An aspartate on an exposed strand marks the centre of this site on a Suppressor of fused-like domain-containing protein from Mycobacterium. A loop follows the strand, helices flank it, and a 117-residue nanobody was modelled across them all. Binding was never measured, and every structure and outcome here came from computational prediction.

Target sequence: MSLDSVRAHLRDYFGVEPASASVTFLGVEPIEVLRFGVGELVNYVSLGCSREPPHVEVVLRLRDPGPATGLARSMAVLAATPAVEGVELVGDALIDLGAPLWTGAPFTAMLLGPSEIPDHDAVGFLSATPITATEAAWVRLKGADAMRQAWEHDGVDVLDPYRPAAQPH

Starting nanobody: EVQLVESGGGLVQPGGSLRLSCVGSGRTSGINIMGWYRQAPGQEPEFLARISRDGYAEYADSVKGRFTISRDLAKSTVYLQMDYLKPEDTAVYYCNAQGRVSANDAWGQGTQVTVSS

Numbering runs sequentially along each chain, without an antibody scheme. That aspartate, the target's Asp96, formed a salt bridge with the nanobody's Arg50 and met its Asn32, Ile33 and Gln98. The CDR3 backbone paired with the same strand, while framework residues covered the target helix bearing Ala137, Leu141 and Lys142. This design was the first lead.

## Mutant 1: Arg100 and Asp105

Predicted affinity improved after Arg100 to Ile and Asp105 to Glu, both in CDR3. Arg100 had lain against the target's Val77, Ile95 and Leu97 and formed a salt bridge with Glu85. Ile100 rested on target Thr81 instead, reached Glu85 through its backbone and kept the main-chain bond to Asp96. The longer Glu105 preserved the salt bridge to target Arg140 and added packing against it. Neither edit can take the credit alone, and both were carried forward.

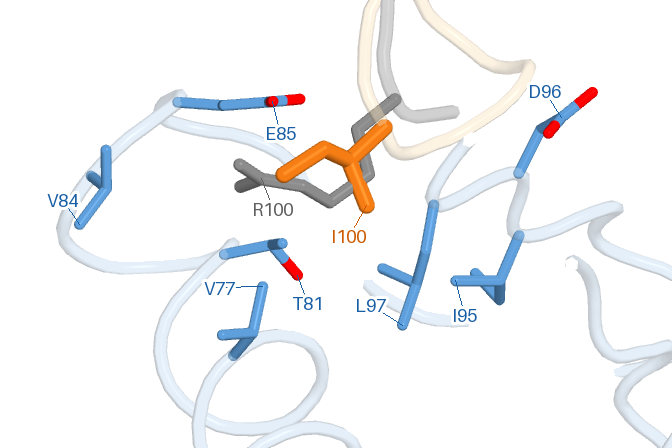
Arg100 (gray) to Ile (orange), with target residues including Thr81, Glu85 and Asp96 in blue. Each close-up shows one of several predicted models, with close polar atoms joined by dashes; a bond that most other predictions lack is treated as absent in the text.

## Mutant 2: Ile100

The Ile100 to Val variant was predicted to bind about as well as the current lead. Valine retained the contact with target Thr81 and the backbone bond to Asp96, suggesting that a smaller branched side chain sufficed. Ile100 stayed.

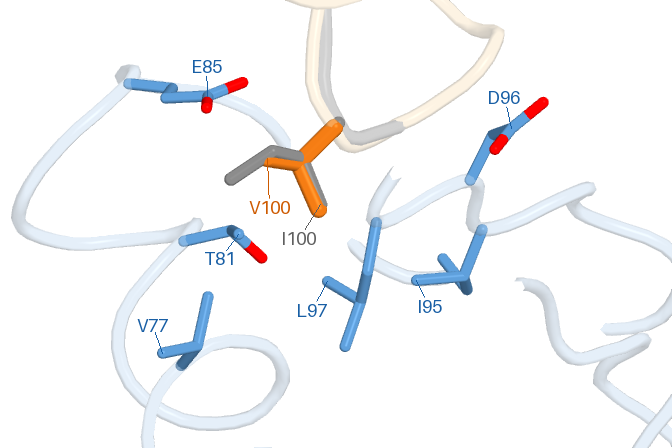
Ile100 to Val, beside target Thr81, Glu85 and Asp96.

## Mutant 3: Ser52

With Ser52 to Asn in CDR2, the complex was expected to form more readily. Serine had hydrogen-bonded to the backbone of target Gly98, and the longer amide reached that of Leu97 as well, probably holding the loop more securely. The nanobody's Glu58 also regained its contact with target Thr108. Asn52 joined the current lead.

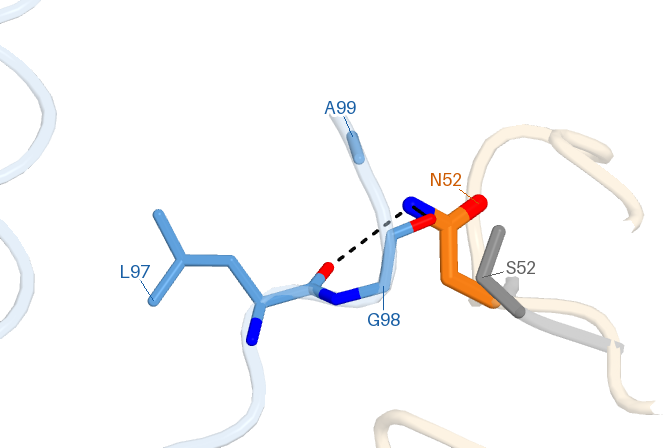
Ser52 to Asn, beside target Leu97, Gly98 and Ala99.

## Mutant 4: Gly30 and Ile100

After Gly30 to Tyr and Ile100 to Lys, the modelled interface was far less stable. Position 30, in CDR1, made no lasting target contact either way. Lysine exchanged the target's Thr81 for Val77 and Leu97, resembling the original arginine, while the nanobody's Asn32 and Asn52 lost bonds to the target backbone. A long cation may fit poorly here, but the tyrosine could also have been responsible. Neither was kept.

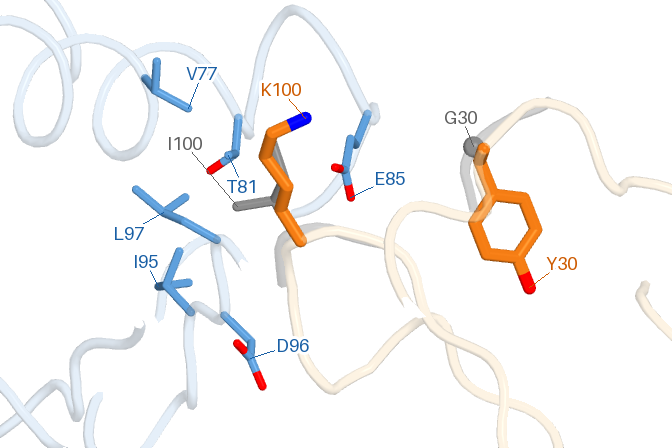
Gly30 to Tyr and Ile100 to Lys, with target Val77, Thr81 and Leu97.

## Mutant 5: Asp54

Computed affinity was essentially unchanged after Asp54 to Glu. Neither acid engaged the target consistently from this CDR2 position, and the charge was conserved. Asp54 remained.

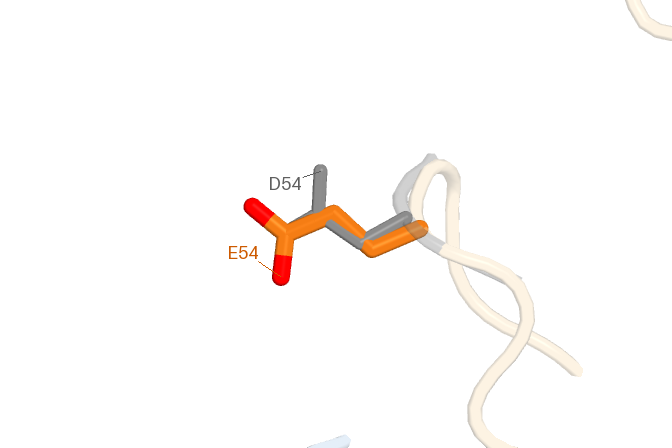
Asp54 to Glu, with no target residue near enough to draw.

## Mutant 6: Asn32

The Asn32 to Leu variant was a worse predicted binder than the current lead and was set aside. This CDR1 asparagine had hydrogen-bonded to the backbone of target Asp96 and Leu97. Leucine, similar in size but nonpolar, merely leaned on Leu97, which apparently did not compensate.

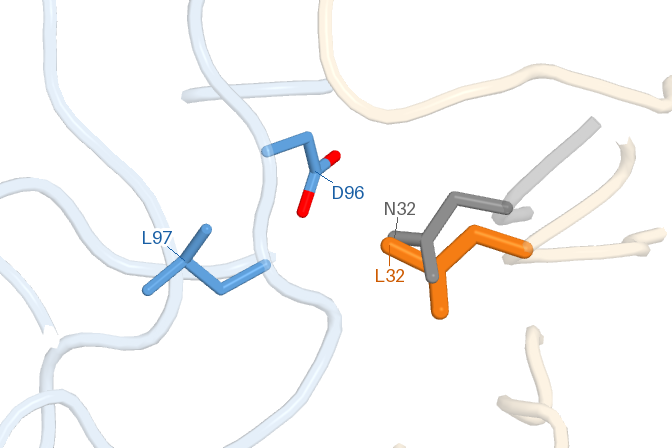
Asn32 to Leu, beside target Asp96 and Leu97.

## Mutant 7: Gln98

Gln98 to Ala in CDR3 gave a complex predicted to form more readily. Glutamine had hydrogen-bonded to target Arg140, which alanine only grazed, and the nanobody's Tyr37 lost its hold on that arginine too. These losses do not explain the gain, although relief of crowding is conceivable. Ala98 was carried forward.

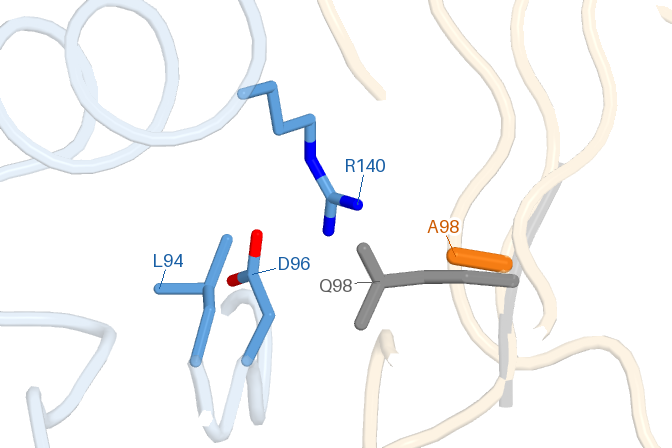
Gln98 to Ala, near target Leu94, Asp96 and Arg140.

## Mutant 8: Asn52

The interface after Asn52 to Val was computed to be much less stable. Valine still touched target Gly98, but its side chain could not hydrogen-bond to the loop, and the nanobody's Tyr56 came away from target Ala99 and Pro100. The polar anchor seems to have helped seat CDR2, and Asn52 stayed.

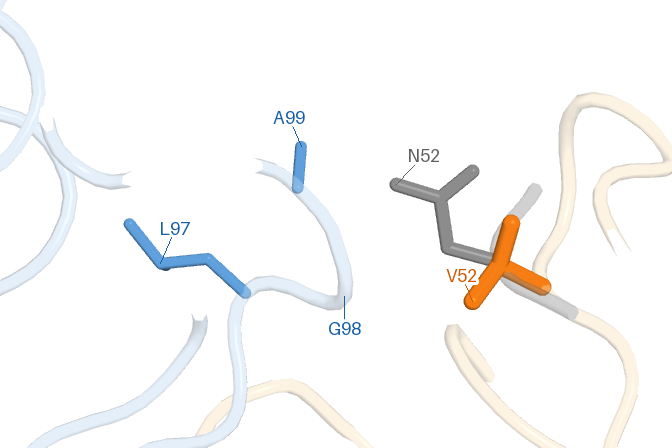
Asn52 to Val, against target Leu97, Gly98 and Ala99.

## Mutant 9: Ile33

Predicted affinity fell sharply after Ile33 to Arg in CDR1. Isoleucine had sat against target Asp96 and Gly98. The mutant could not be placed reliably, so its contacts are unknown, though a long cation may have been hard to fit beside the nanobody's Arg50 and the target's Arg140. The edit was dropped.

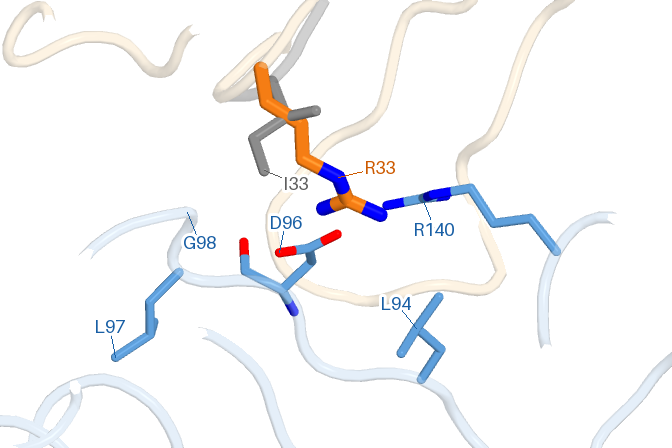
Ile33 to Arg, laid onto the earlier design's pose, near target Asp96, Gly98 and Arg140.

## Mutant 10: Ile33 and Arg50

The variant with Ile33 to Phe and Arg50 to Phe was modelled as a worse binder than the current lead. Phe33 touched target Asp96 but no longer Gly98. In CDR2, Phe50 lay against target Gly98, Thr108 and Ala133, giving up arginine's salt bridge to Asp96 and hydrogen bond to Thr108. Those polar losses are a plausible cause, though the edits were not separated. Both were discarded.

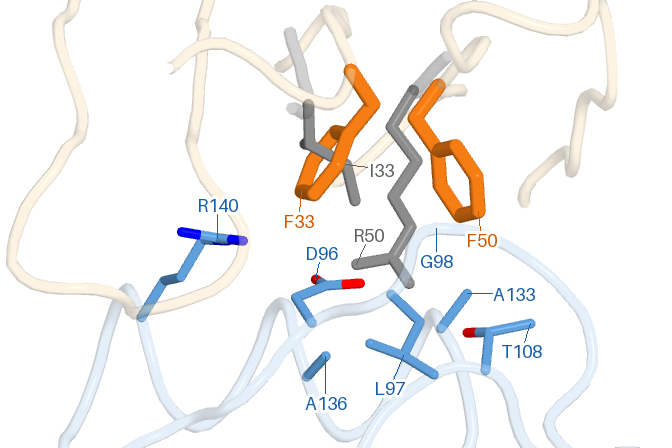
Ile33 to Phe and Arg50 to Phe, with target Asp96, Gly98, Thr108 and Ala133.

## Mutant 11: Arg50 and Tyr56

With Arg50 to Leu and Tyr56 to Arg, the complex was expected to form far less readily. Leu50 kept only the contact with target Ala133. The tyrosine ring had covered target Ala99 and Pro100, whereas Arg56 just brushed Pro100 and Thr108. CDR2 thus lost charge pairing and nonpolar packing together, and either could have mattered. The current lead stood.

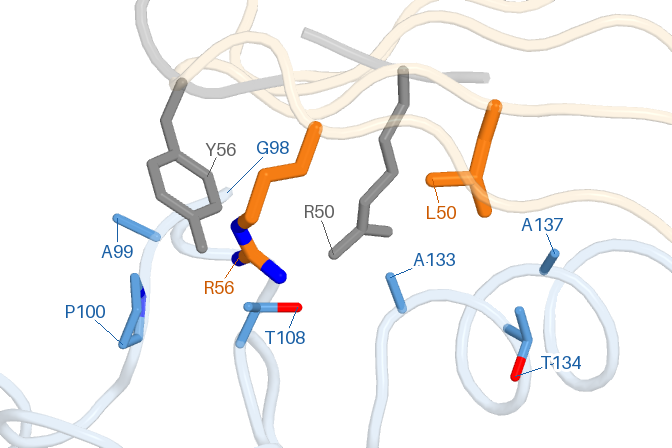
Arg50 to Leu and Tyr56 to Arg, with target Ala99, Pro100, Thr108 and Ala133.

## Mutant 12: Asn32

After Asn32 to Tyr, the predicted interface was about as stable as before. Tyrosine gave up the bond to target Asp96 but rested on Leu97 and still hydrogen-bonded to its backbone. That retained bond may be why it fared better than leucine. Asn32 was kept.

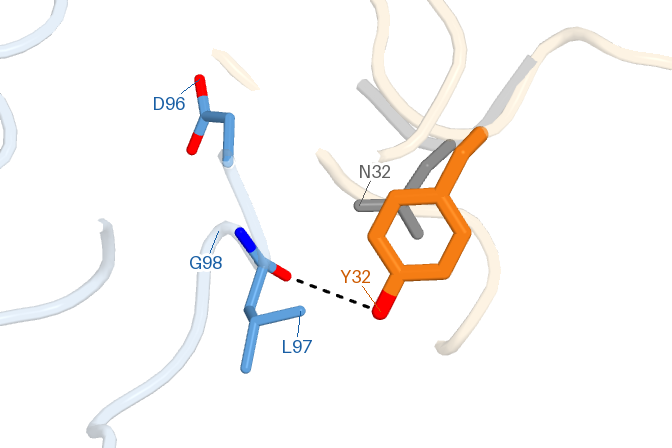
Asn32 to Tyr, beside target Asp96, Leu97 and Gly98.

## Mutant 13: Ile100

Ile100 to Val, now alongside Asn52 and Ala98, left computed affinity about the same. Valine lost touch with target Leu97 but held Thr81 and the main-chain bond to Asp96, so the extra carbon again seemed dispensable. The current lead retained isoleucine.

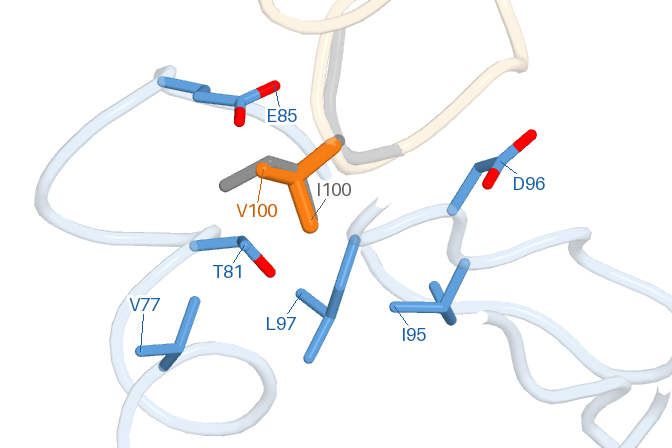
Ile100 to Val, near target Thr81, Asp96 and Leu97.

## Mutant 14: Asn32 and Asn52

The variant combining Asn32 to Gln and Asn52 to Arg was predicted to bind far worse than the current lead. Gln32 lost asparagine's bonds to target Asp96 and Leu97 and found no stable replacement. Arg52 bonded to the backbone of target Leu97 but no longer Gly98, while lying along Gly98 and Ala99. Either side chain may have been too long for such close contacts, and neither was adopted.

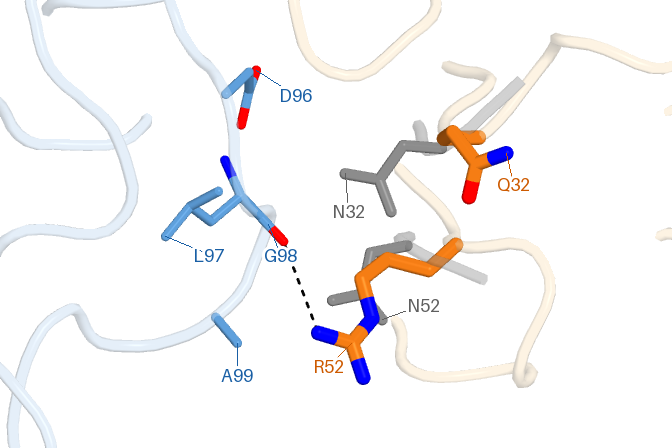
Asn32 to Gln and Asn52 to Arg, along target Asp96 through Ala99.

## Mutant 15: Asn52

Asn52 to Trp gave a complex predicted to form much less readily. No trustworthy placement emerged, but the bulky indole probably could not reproduce asparagine's close bonding to target Leu97 and Gly98. The edit was rejected.

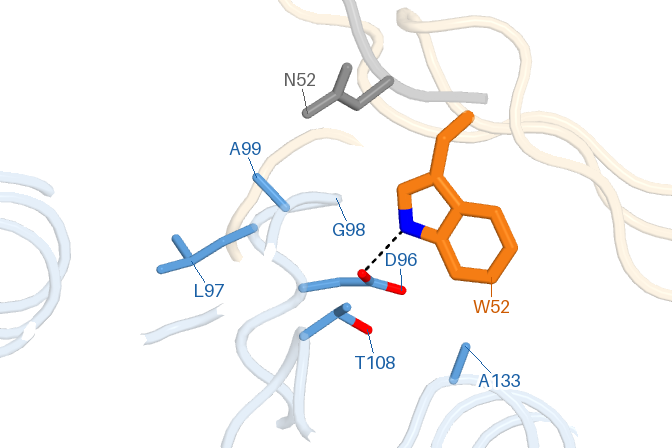
Asn52 to Trp, with target Leu97, Gly98 and Thr108.

## Mutant 16: Ile33 and Ile100

Following Ile33 to His and Ile100 to Thr, the modelled interface was far less stable. His33 kept target Asp96 but lost Gly98. Thr100 stayed on target Thr81 and gained hydrogen bonding to Glu85, but lost Leu97. Burying more polar groups may have cost more than the new bonding repaid, though neither edit can be blamed alone. Both isoleucines remained.

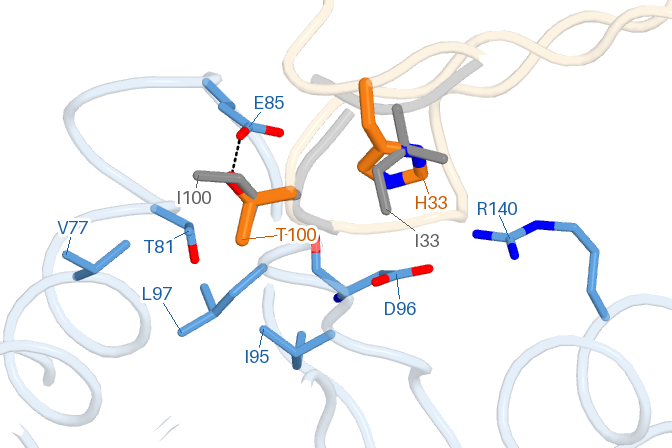
Ile33 to His and Ile100 to Thr, with target Thr81, Glu85, Asp96 and Leu97.

## Mutant 17: Gly99

Expected affinity was about unchanged after Gly99 to Glu in CDR3. Glycine had scarcely met target Asp96, while glutamate pressed against target Glu85, bringing like charges together. Repulsion may have offset the added packing and the new bonds from the neighbouring CDR3 backbone to Glu85. Gly99 stayed.

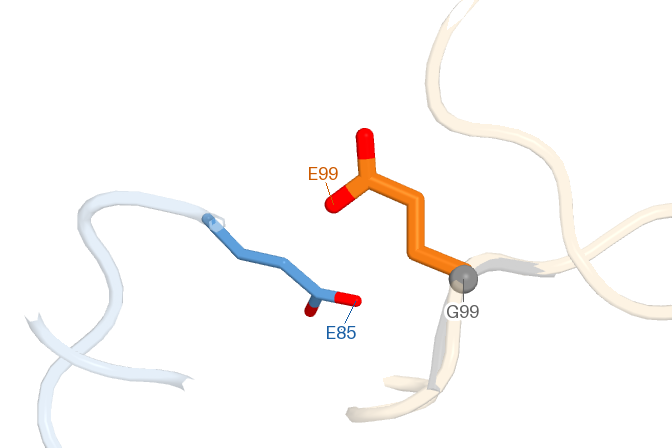
Gly99 to Glu, beside target Glu85.

## What the target favors

The best design was mutant 7, carrying Ser52 to Asn, Gln98 to Ala, Arg100 to Ile and Asp105 to Glu. Its interface was confidently modelled, and it was predicted to bind far better than the start.

Final nanobody: EVQLVESGGGLVQPGGSLRLSCVGSGRTSGINIMGWYRQAPGQEPEFLARINRDGYAEYADSVKGRFTISRDLAKSTVYLQMDYLKPEDTAVYYCNAAGIVSANEAWGQGTQVTVSS

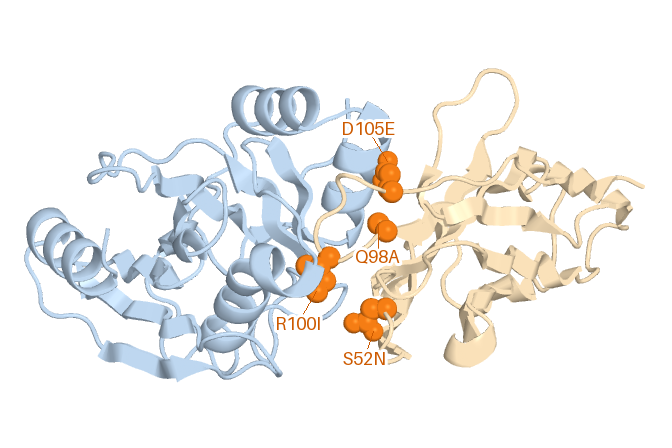
The final complex, with the target pale blue, the nanobody pale orange and the changed side chains as orange spheres.

The predictions favor a binder that follows the target's backbone from Leu94 to Gly98. Nanobody positions 100 and 102 pair with it through their main chains, position 52 does best with a compact amide, and position 32 accepts Asn or Tyr, which both hydrogen-bond to it.

Around that core, the favored nanobody has Ile or Val at 100 against target Thr81, Ile33 over target Asp96 and Gly98, Tyr56 on target Ala99 and Pro100, and a small alanine at 98. Its Arg50, Glu105 and Glu44 pair with the target's Asp96, Arg140 and Lys142, respectively, and its framework aromatics cover target Ala137 and Leu141, although those salt bridges and aromatics were never tested individually.

The predictions argue most directly against Val or Trp at 52, Leu at 32 and Arg at 33. Paired edits also caution, less conclusively, against replacing Arg50 or Tyr56, putting a ring at 33, or placing a charged or polar side chain at 100.